# Reading a minibinder's interface with a SmpA/OmlA domain protein

The starting design is a minibinder that lays two helices against a SmpA/OmlA domain-containing lipoprotein from Fulvivirga. All structures and binding effects here come from modelling, not from experiments.

Target sequence: MAGLYSCNKPVDLPNFDESKWQSDHNGCLGRRLQMMNNLKQCKEHIKGLTEDEIVQVLGKPDKNELYKRNQKFYIYEIANATECESSNEEAEHIYLNIRFNATGLAKEVLIYND

Starting binder: NPPLSEAELAAEENQETDEIFALMEAMMEEARRRNPGKSSRARNRMYRRMWQRMLEFFTDELDRIRRERRAANAAQQ

This is the structural model for those sequences.
Amino acid sequence: MAGLYSCNKPVDLPNFDESKWQSDHNGCLGRRLQMMNNLKQCKEHIKGLTEDEIVQVLGKPDKNELYKRNQKFYIYEIANATECESSNEEAEHIYLNIRFNATGLAKEVLIYND
Amino acid sequence: NPPLSEAELAAEENQETDEIFALMEAMMEEARRRNPGKSSRARNRMYRRMWQRMLEFFTDELDRIRRERRAANAAQQ
């Protein structure tokens, strides 16, 4: 028997329009904000993914931060990022923050309204 | 106790790092819960400063502990 046991399915986030999300660089088009409820339902599906899998479903992060001990944070802007021409300092700044640990796996997946 | 291999030391250190970051996030969530308020850039800046201070404190302590552990481990070889 030829063992074609490659079980590498495409990562699939339920009820999540990946192209709509990825097209909204820095969240400036408001598309990511429209998707907030869908994103919240997907948080547990994002935990445990690798950096490559995250980039596959969410696209390149708008920002990343490196910390010692091989920790990395990906930031996806959702609303009122300063990079947007329409940004308002008094409006709600919303972003998705994902920490990858030293083994390259997503651990905390958090949405901040700061 | 027998000395740990480099792989075993790294695994313990990674686990400790994961626990510290989980603790820091839990502390930040609790801080937000205890101080409900409207989102603002000043509030964002306050929480980023709290995060940075916790990060410095915990990583300094981890660095010291790990240096001592690795020195003790090397002495057993």
């Amino acid at each position: 028997m030829a063992g074609l046991y490659s079980c590498n399915k495409p990562v699939d986030l339920p009820n999540f329009d990946e192209s709509k999300w990825q097209s909204d660089h820095n969240g400036c088009l408001g598309r990511r904000l429209q998707m907030m409820n869908n994103l919240k339902q997907c948080k547990e599906h994002i935990k445990g993914l690798t950096e490559d899998e995250i980039v596959q479903v969410l696209g390149k992060p708008d920002k990343n931060e490196l910390y010692k001990r091989n920790q990395k944070f990906y930031i996806y802007e959702i609303a009122n990022a300063t990079e947007c021409e329409s940004s308002n300092e008094e409006a709600e700044h919303i972003y998705l923050n994902i920490r990858f640990n030293a083994t390259g796996l997503a651990k905390e997946v958090l949405i901040y309204n700061d | 106790n027998p000395p740990l291999s480099e792989a075993e030391l790294a695994a313990e250190e990674n686990q400790e790092t994961d626990e510290i970051f989980a603790l820091m996030e839990a502390m930040m969530e609790e801080a937000r819960r205890r101080n409900p308020g409207k989102s603002s850039r000043a509030r964002n800046r306050m929480y980023r400063r709290m995060w940075q201070r916790m990060l410095e404190f915990f990583t300094d302590e981890l660095d010291r502990i790990r240096r001592e552990r690795r020195a003790a481990n090397a002495a057993q070889q």

Helix 1 crosses the target's strands, with binder Asp18, Phe21 and Glu25 meeting target Arg99, Phe73 and Tyr112, respectively. The binder's connecting loop and the start of helix 2 face the acidic target residues Glu89, Glu92 and Asp114. Farther along, helix 2 runs past target Tyr67, Lys68 and Arg69.

Each design changes one binder residue in the working design, the best so far, and is compared with it.

## The acidic loop and the strands

What does Arg41→Ser do at the start of helix 2? It is predicted to impair binding. Arginine lies against target Glu89 and hydrogen-bonds to its backbone, and the short, neutral serine probably cannot replace it. The new placement is too uncertain for contacts to be read.

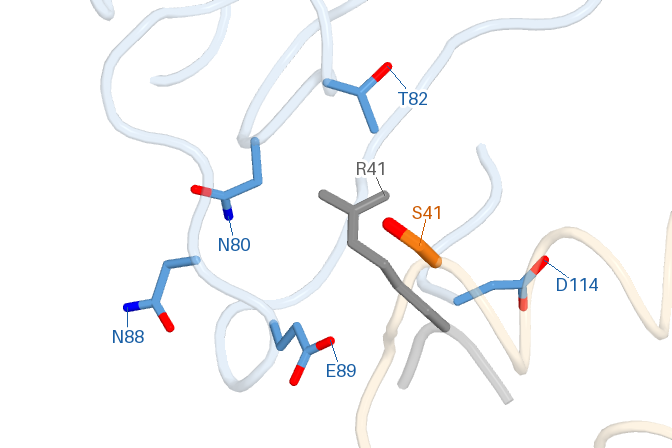
Arg41→Ser near target Asn88 and Glu89, with the old side chain gray, the new one orange and target residues blue. In every panel, a dashed line is a polar contact in that particular model; the description keeps to bonds found in a majority of the models.

How does Glu25→Lys fare in helix 1? Predicted binding is sharply reduced. Glutamate hydrogen-bonds to target Tyr112 and rests against Glu108 and Leu110. Lysine cannot accept a hydrogen bond, which may matter, though the model finds no reliable placement for this design.

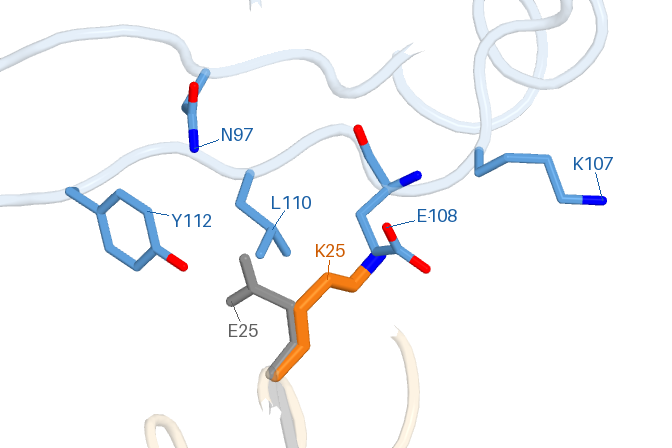
Glu25→Lys near target Glu108, Leu110 and Tyr112.

What follows from Leu55→Lys in helix 2? Predicted binding is improved, and this becomes the working design. Both side chains lie against target Tyr67. Elsewhere, binder Thr17 gains a hydrogen bond to target Arg69, while binder Trp51 leaves target Phe73. Lysine plausibly suits the site by keeping a hydrocarbon stem for the ring and adding positive charge near target Glu65.

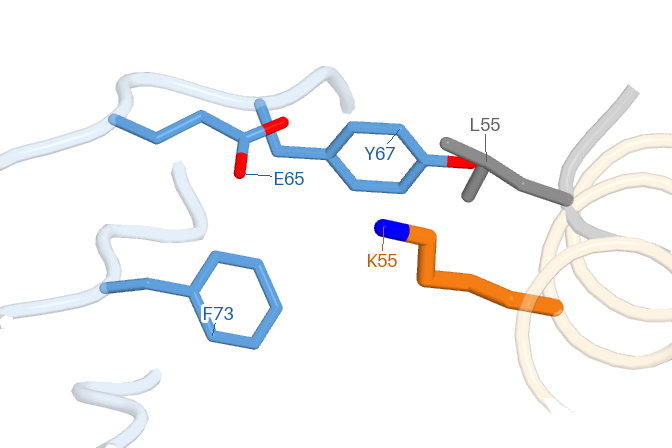
Leu55→Lys with target Glu65, Tyr67 and Phe73.

## Around Arg69 and the interface margins

Late in helix 2, what does Arg66→His do? It is superior by the score and is carried forward. Arginine holds a positive charge close to target Arg69, whereas the largely neutral histidine hydrogen-bonds to it, probably relieving repulsion. Binder Lys55 now also forms a salt bridge with target Glu65.

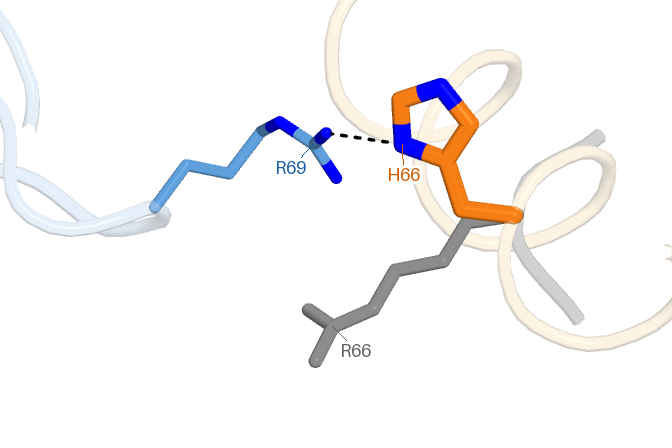
Arg66→His beside target Arg69.

What about Ala10→Glu, early in helix 1? The change is predicted to improve binding and joins the working design. Neither residue keeps a contact with the target, so the cause is unclear. Far away, binder Ser39 and Ser40 gain hydrogen bonds to target Asn113 and Asp114, respectively, while binder Asp18 loses its salt bridge to target Lys107.

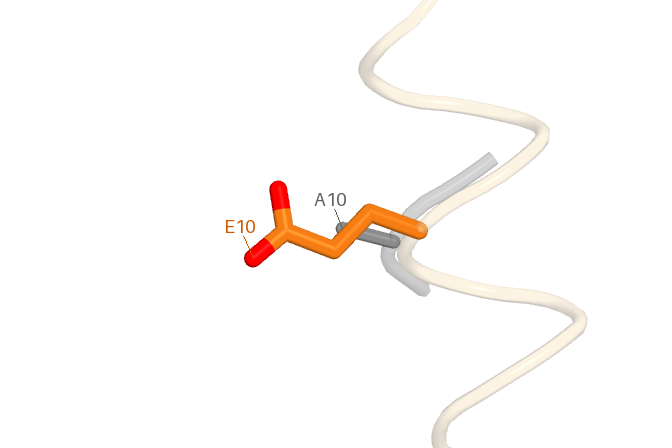
Ala10→Glu, with no target residue close enough to draw.

How does Leu62→Phe turn out? It is far inferior by the score. Leucine in helix 2 fits against target Arg69, but phenylalanine only grazes it, and the new Ser39 and Ser40 hydrogen bonds disappear. The rigid ring may fit less well than a branched chain.

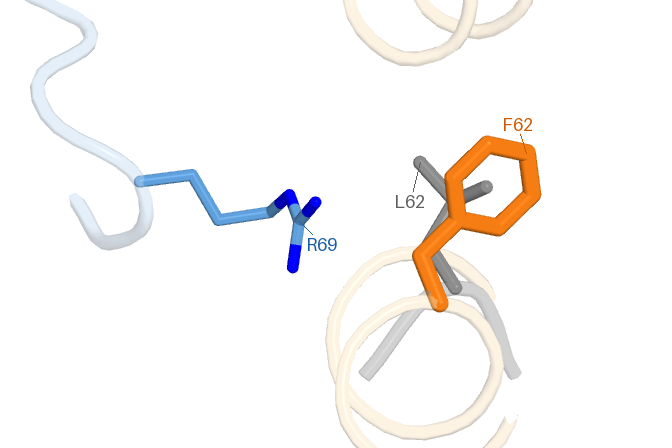
Leu62→Phe beside target Arg69.

In the binder's loop, what is the effect of Lys38→Arg? Predicted binding is essentially unchanged, and Lys38 stays. Both residues are positive and merely brush target Asp114, so the interface has little to gain or lose.

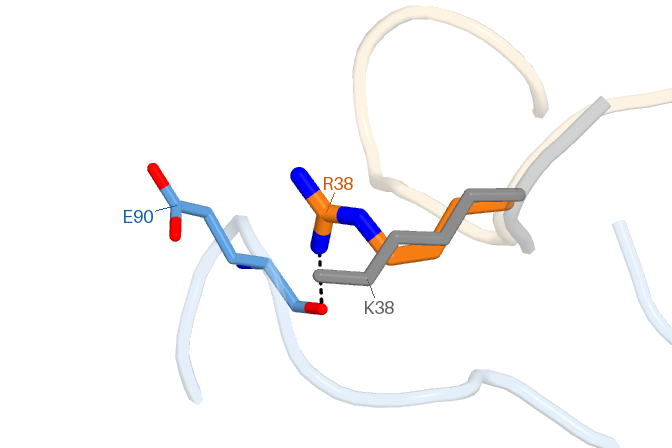
Lys38→Arg near target Glu90.

What happens with Gln52→Glu in helix 2? Again, predicted binding is about the same, and the working design stands. Glutamine scarcely reaches target Glu65, and glutamate puts a like charge near it. Any repulsion seems minor, perhaps because the position is peripheral.

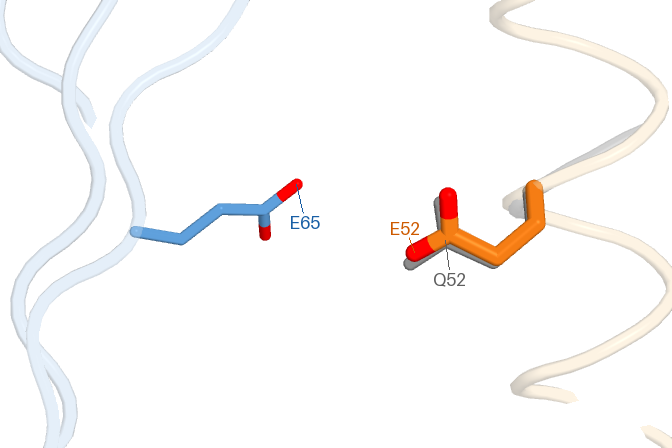
Gln52→Glu near target Glu65.

## Helix 2 along Tyr67, Lys68 and Arg69

How does Glu56→Pro compare? It is inferior by the score. Glutamate makes only glancing contact with target Tyr67 and Lys68, and proline only with Tyr67. Binder Arg32 also loses its distant salt bridge to target Asp114. Proline can strain a helix, and it removes a negative charge near Lys68; either could contribute.

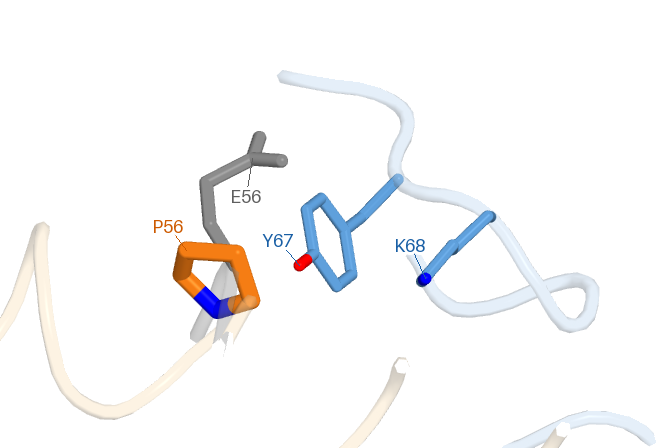
Glu56→Pro near target Tyr67 and Lys68.

And Glu56→Arg? This is predicted to impair binding severely. The faint contacts with target Tyr67 and Lys68 persist, but binder Ser39 and Arg41 lose hydrogen bonds to target Asn113 and Asn88. Arginine suits helices, so the loss of negative charge near Lys68 is a likelier shared cause.

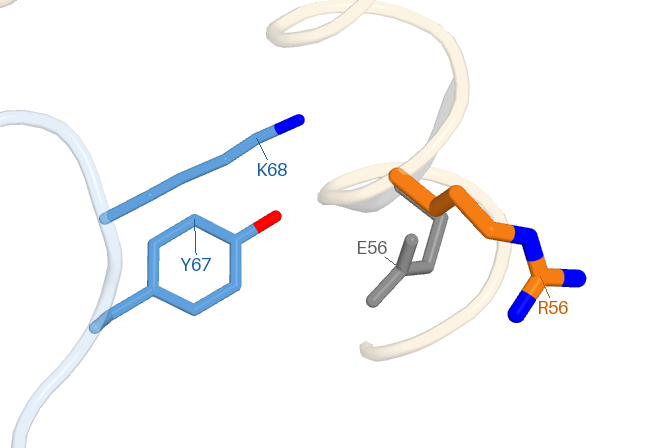
Glu56→Arg near target Tyr67 and Lys68.

What comes of Thr59→Glu? Predicted binding is greatly reduced. Threonine hydrogen-bonds to target Tyr67 and Lys68 and touches Arg69, while glutamate keeps only Tyr67. The binder shifts, and its Thr17 and Phe21 leave target Gln71. Despite the positive neighbours, a compact polar residue seems to fit better than a longer acid.

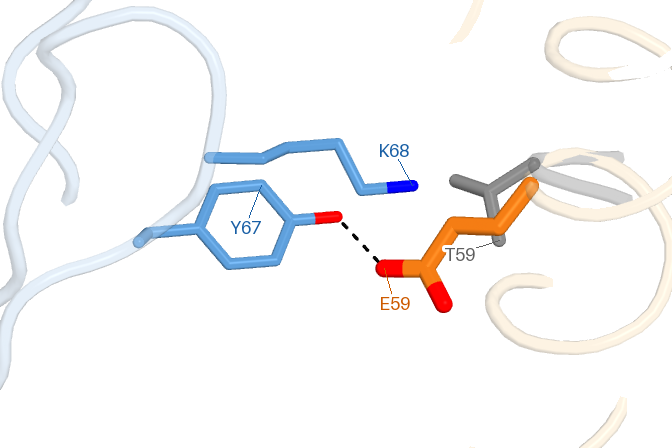
Thr59→Glu with target Tyr67 and Lys68.

Where does Glu56→Gln leave the design? It is markedly inferior by the score. Glutamine just skims target Lys68, and binder Ser39 and Ser40 lose hydrogen bonds to the target. Because glutamine has nearly glutamate's shape, charge is the likely factor, although the contacts do not explain why proline costs less.

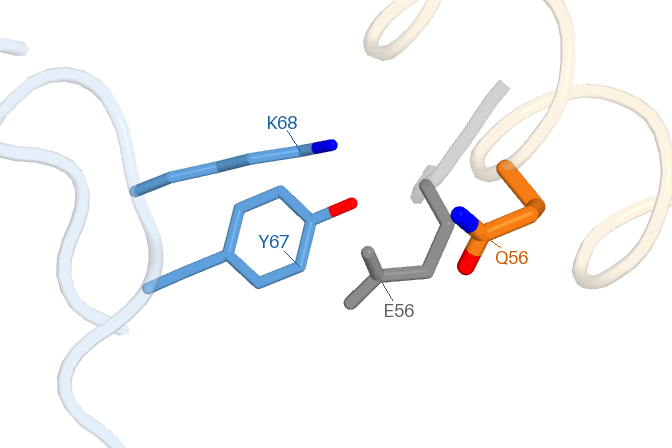
Glu56→Gln near target Tyr67 and Lys68.

What does His66→Arg do in the present background? Restoring the starting residue is predicted to impair binding substantially. The hydrogen bond to target Arg69 gives way to neighbouring positive charges. The binder shifts, and its Arg32 loses target Tyr112 and Asp114. This supports the earlier inference about repulsion.

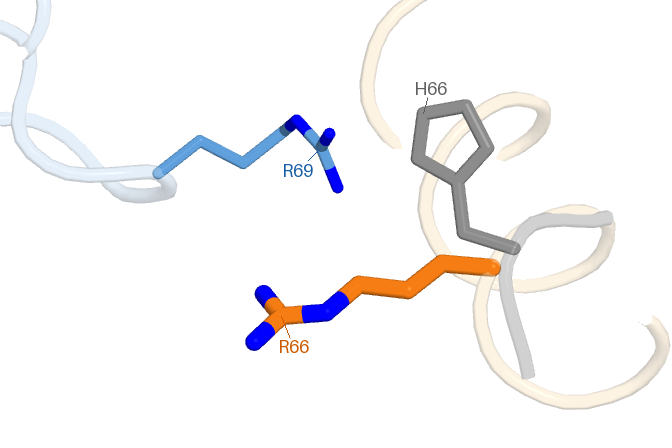
His66→Arg beside target Arg69.

How does Leu62→Trp fare? Predicted binding is heavily reduced. Like phenylalanine, tryptophan hardly meets target Arg69, where leucine sits closely, and binder Arg43 loses contact with target Asp114. Both results suggest that large aromatic rings fit this position poorly.

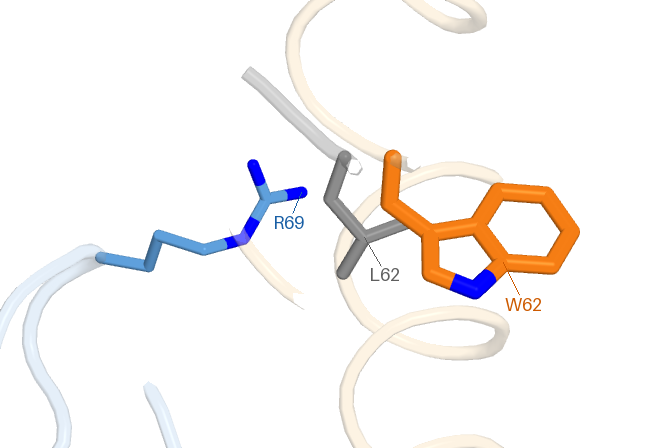
Leu62→Trp beside target Arg69.

## The sheet face and the Glu89 loop

In helix 1, what is the result of Asp18→Glu? The design is far inferior by the score. Both acids form a salt bridge with target Arg99. Glutamate also touches target Lys107, but lacks aspartate's hydrogen bond to Asn101. The extra methylene probably misplaces the carboxylate, so charge alone seems insufficient.

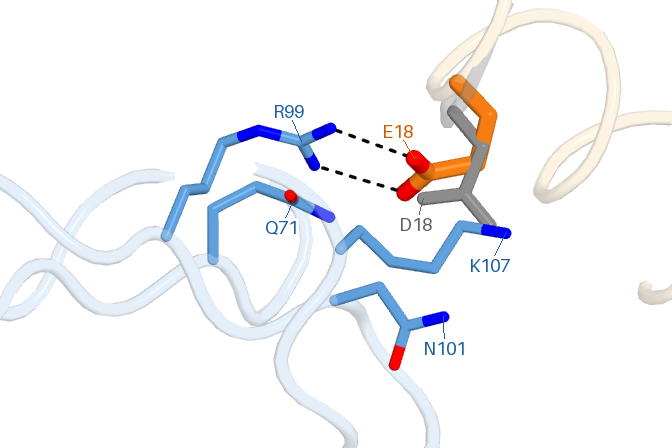
Asp18→Glu with target Arg99, Asn101 and Lys107.

What about Arg45→Asn in helix 2? It is predicted to impair binding. Arginine forms a salt bridge with target Glu89, whereas asparagine has no lasting target contact. Nearby, binder Arg41 loses hydrogen bonds to the same loop, suggesting that the salt bridge helps hold this region together.

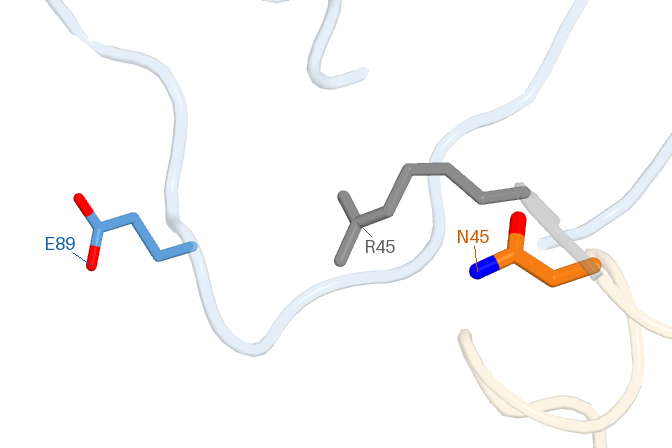
Arg45→Asn near target Glu89.

One turn along, what does Arg48→Tyr do? Predicted binding is reduced. Arginine lightly touches target Ile75 and Tyr95, while tyrosine makes no sustained contact, and binder Arg41 loses target Thr82. Such faint contacts do not fully explain the result.

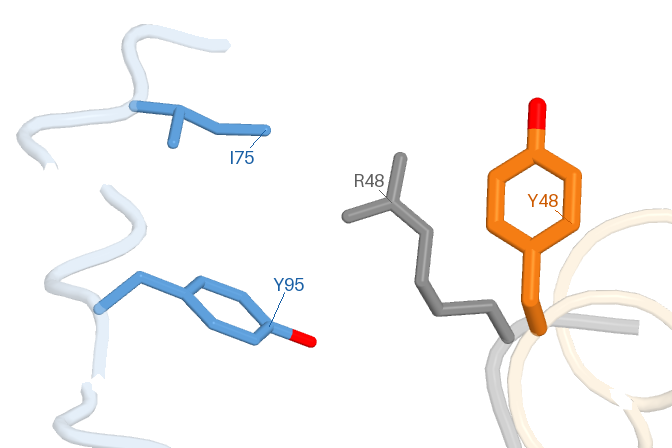
Arg48→Tyr near target Ile75 and Tyr95.

How does Phe21→Tyr turn out in helix 1? Predicted binding is about unchanged, so Phe21 stays. Tyrosine retains target Gln71, Phe73 and Arg99 but loses Tyr67. As the binder shifts, its Ser39 gains a hydrogen bond to target Glu92 and its Arg32 loses the Asp114 salt bridge. These gains and losses may roughly cancel.

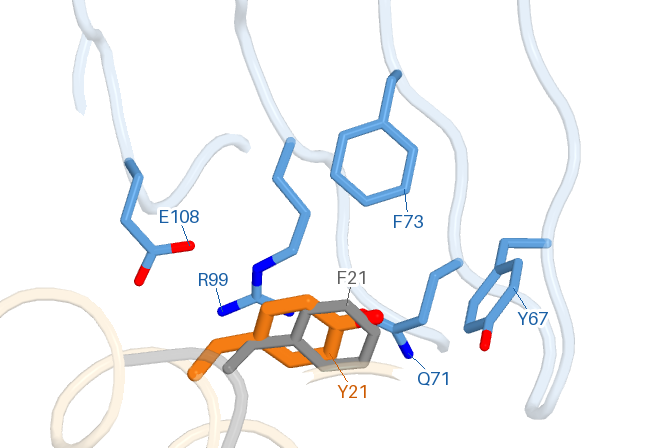
Phe21→Tyr with target Tyr67, Gln71, Phe73 and Arg99.

## The whole interface

The best design overall carries Ala10→Glu + Leu55→Lys + Arg66→His. It is far superior to the start by the score, and its interface is modelled with confidence.

Final binder: NPPLSEAELEAEENQETDEIFALMEAMMEEARRRNPGKSSRARNRMYRRMWQRMKEFFTDELDRIHRERRAANAAQQ

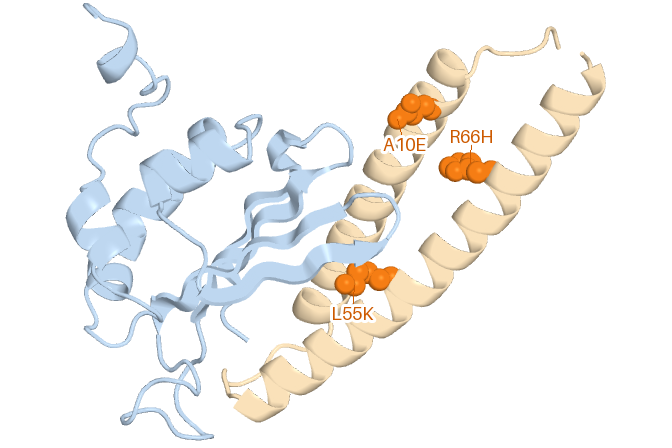
The final complex, with the target pale blue, the binder pale orange and the side chains that differ from the start shown as orange spheres.

On helix 1, the predictions favor a short acid at binder position 18 for target Arg99 and Asn101, an aromatic ring at 21 against target Phe73, and glutamate at 25 for target Tyr112. They also favor binder Glu10, for reasons the contacts leave open.

Facing the target's acidic loop, they favor binder arginines at 41 and 45. Arginine is also preferred to tyrosine at 48, while positions 38 and 52 tolerate the substitutions tried.

Farther along helix 2, they favor binder Lys55 between target Glu65 and Tyr67, an acid at 56, a compact hydrogen-bonding threonine at 59, and Leu62 and His66 beside target Arg69. Binder Asp60 and Asp63, never varied, form salt bridges to the target's Lys68–Arg69 patch.

The predictions argue against positive charge at binder positions 25, 56 and 66, longer side chains at 18 and 59, bulky rings at 62, and removing the negative charge at 56.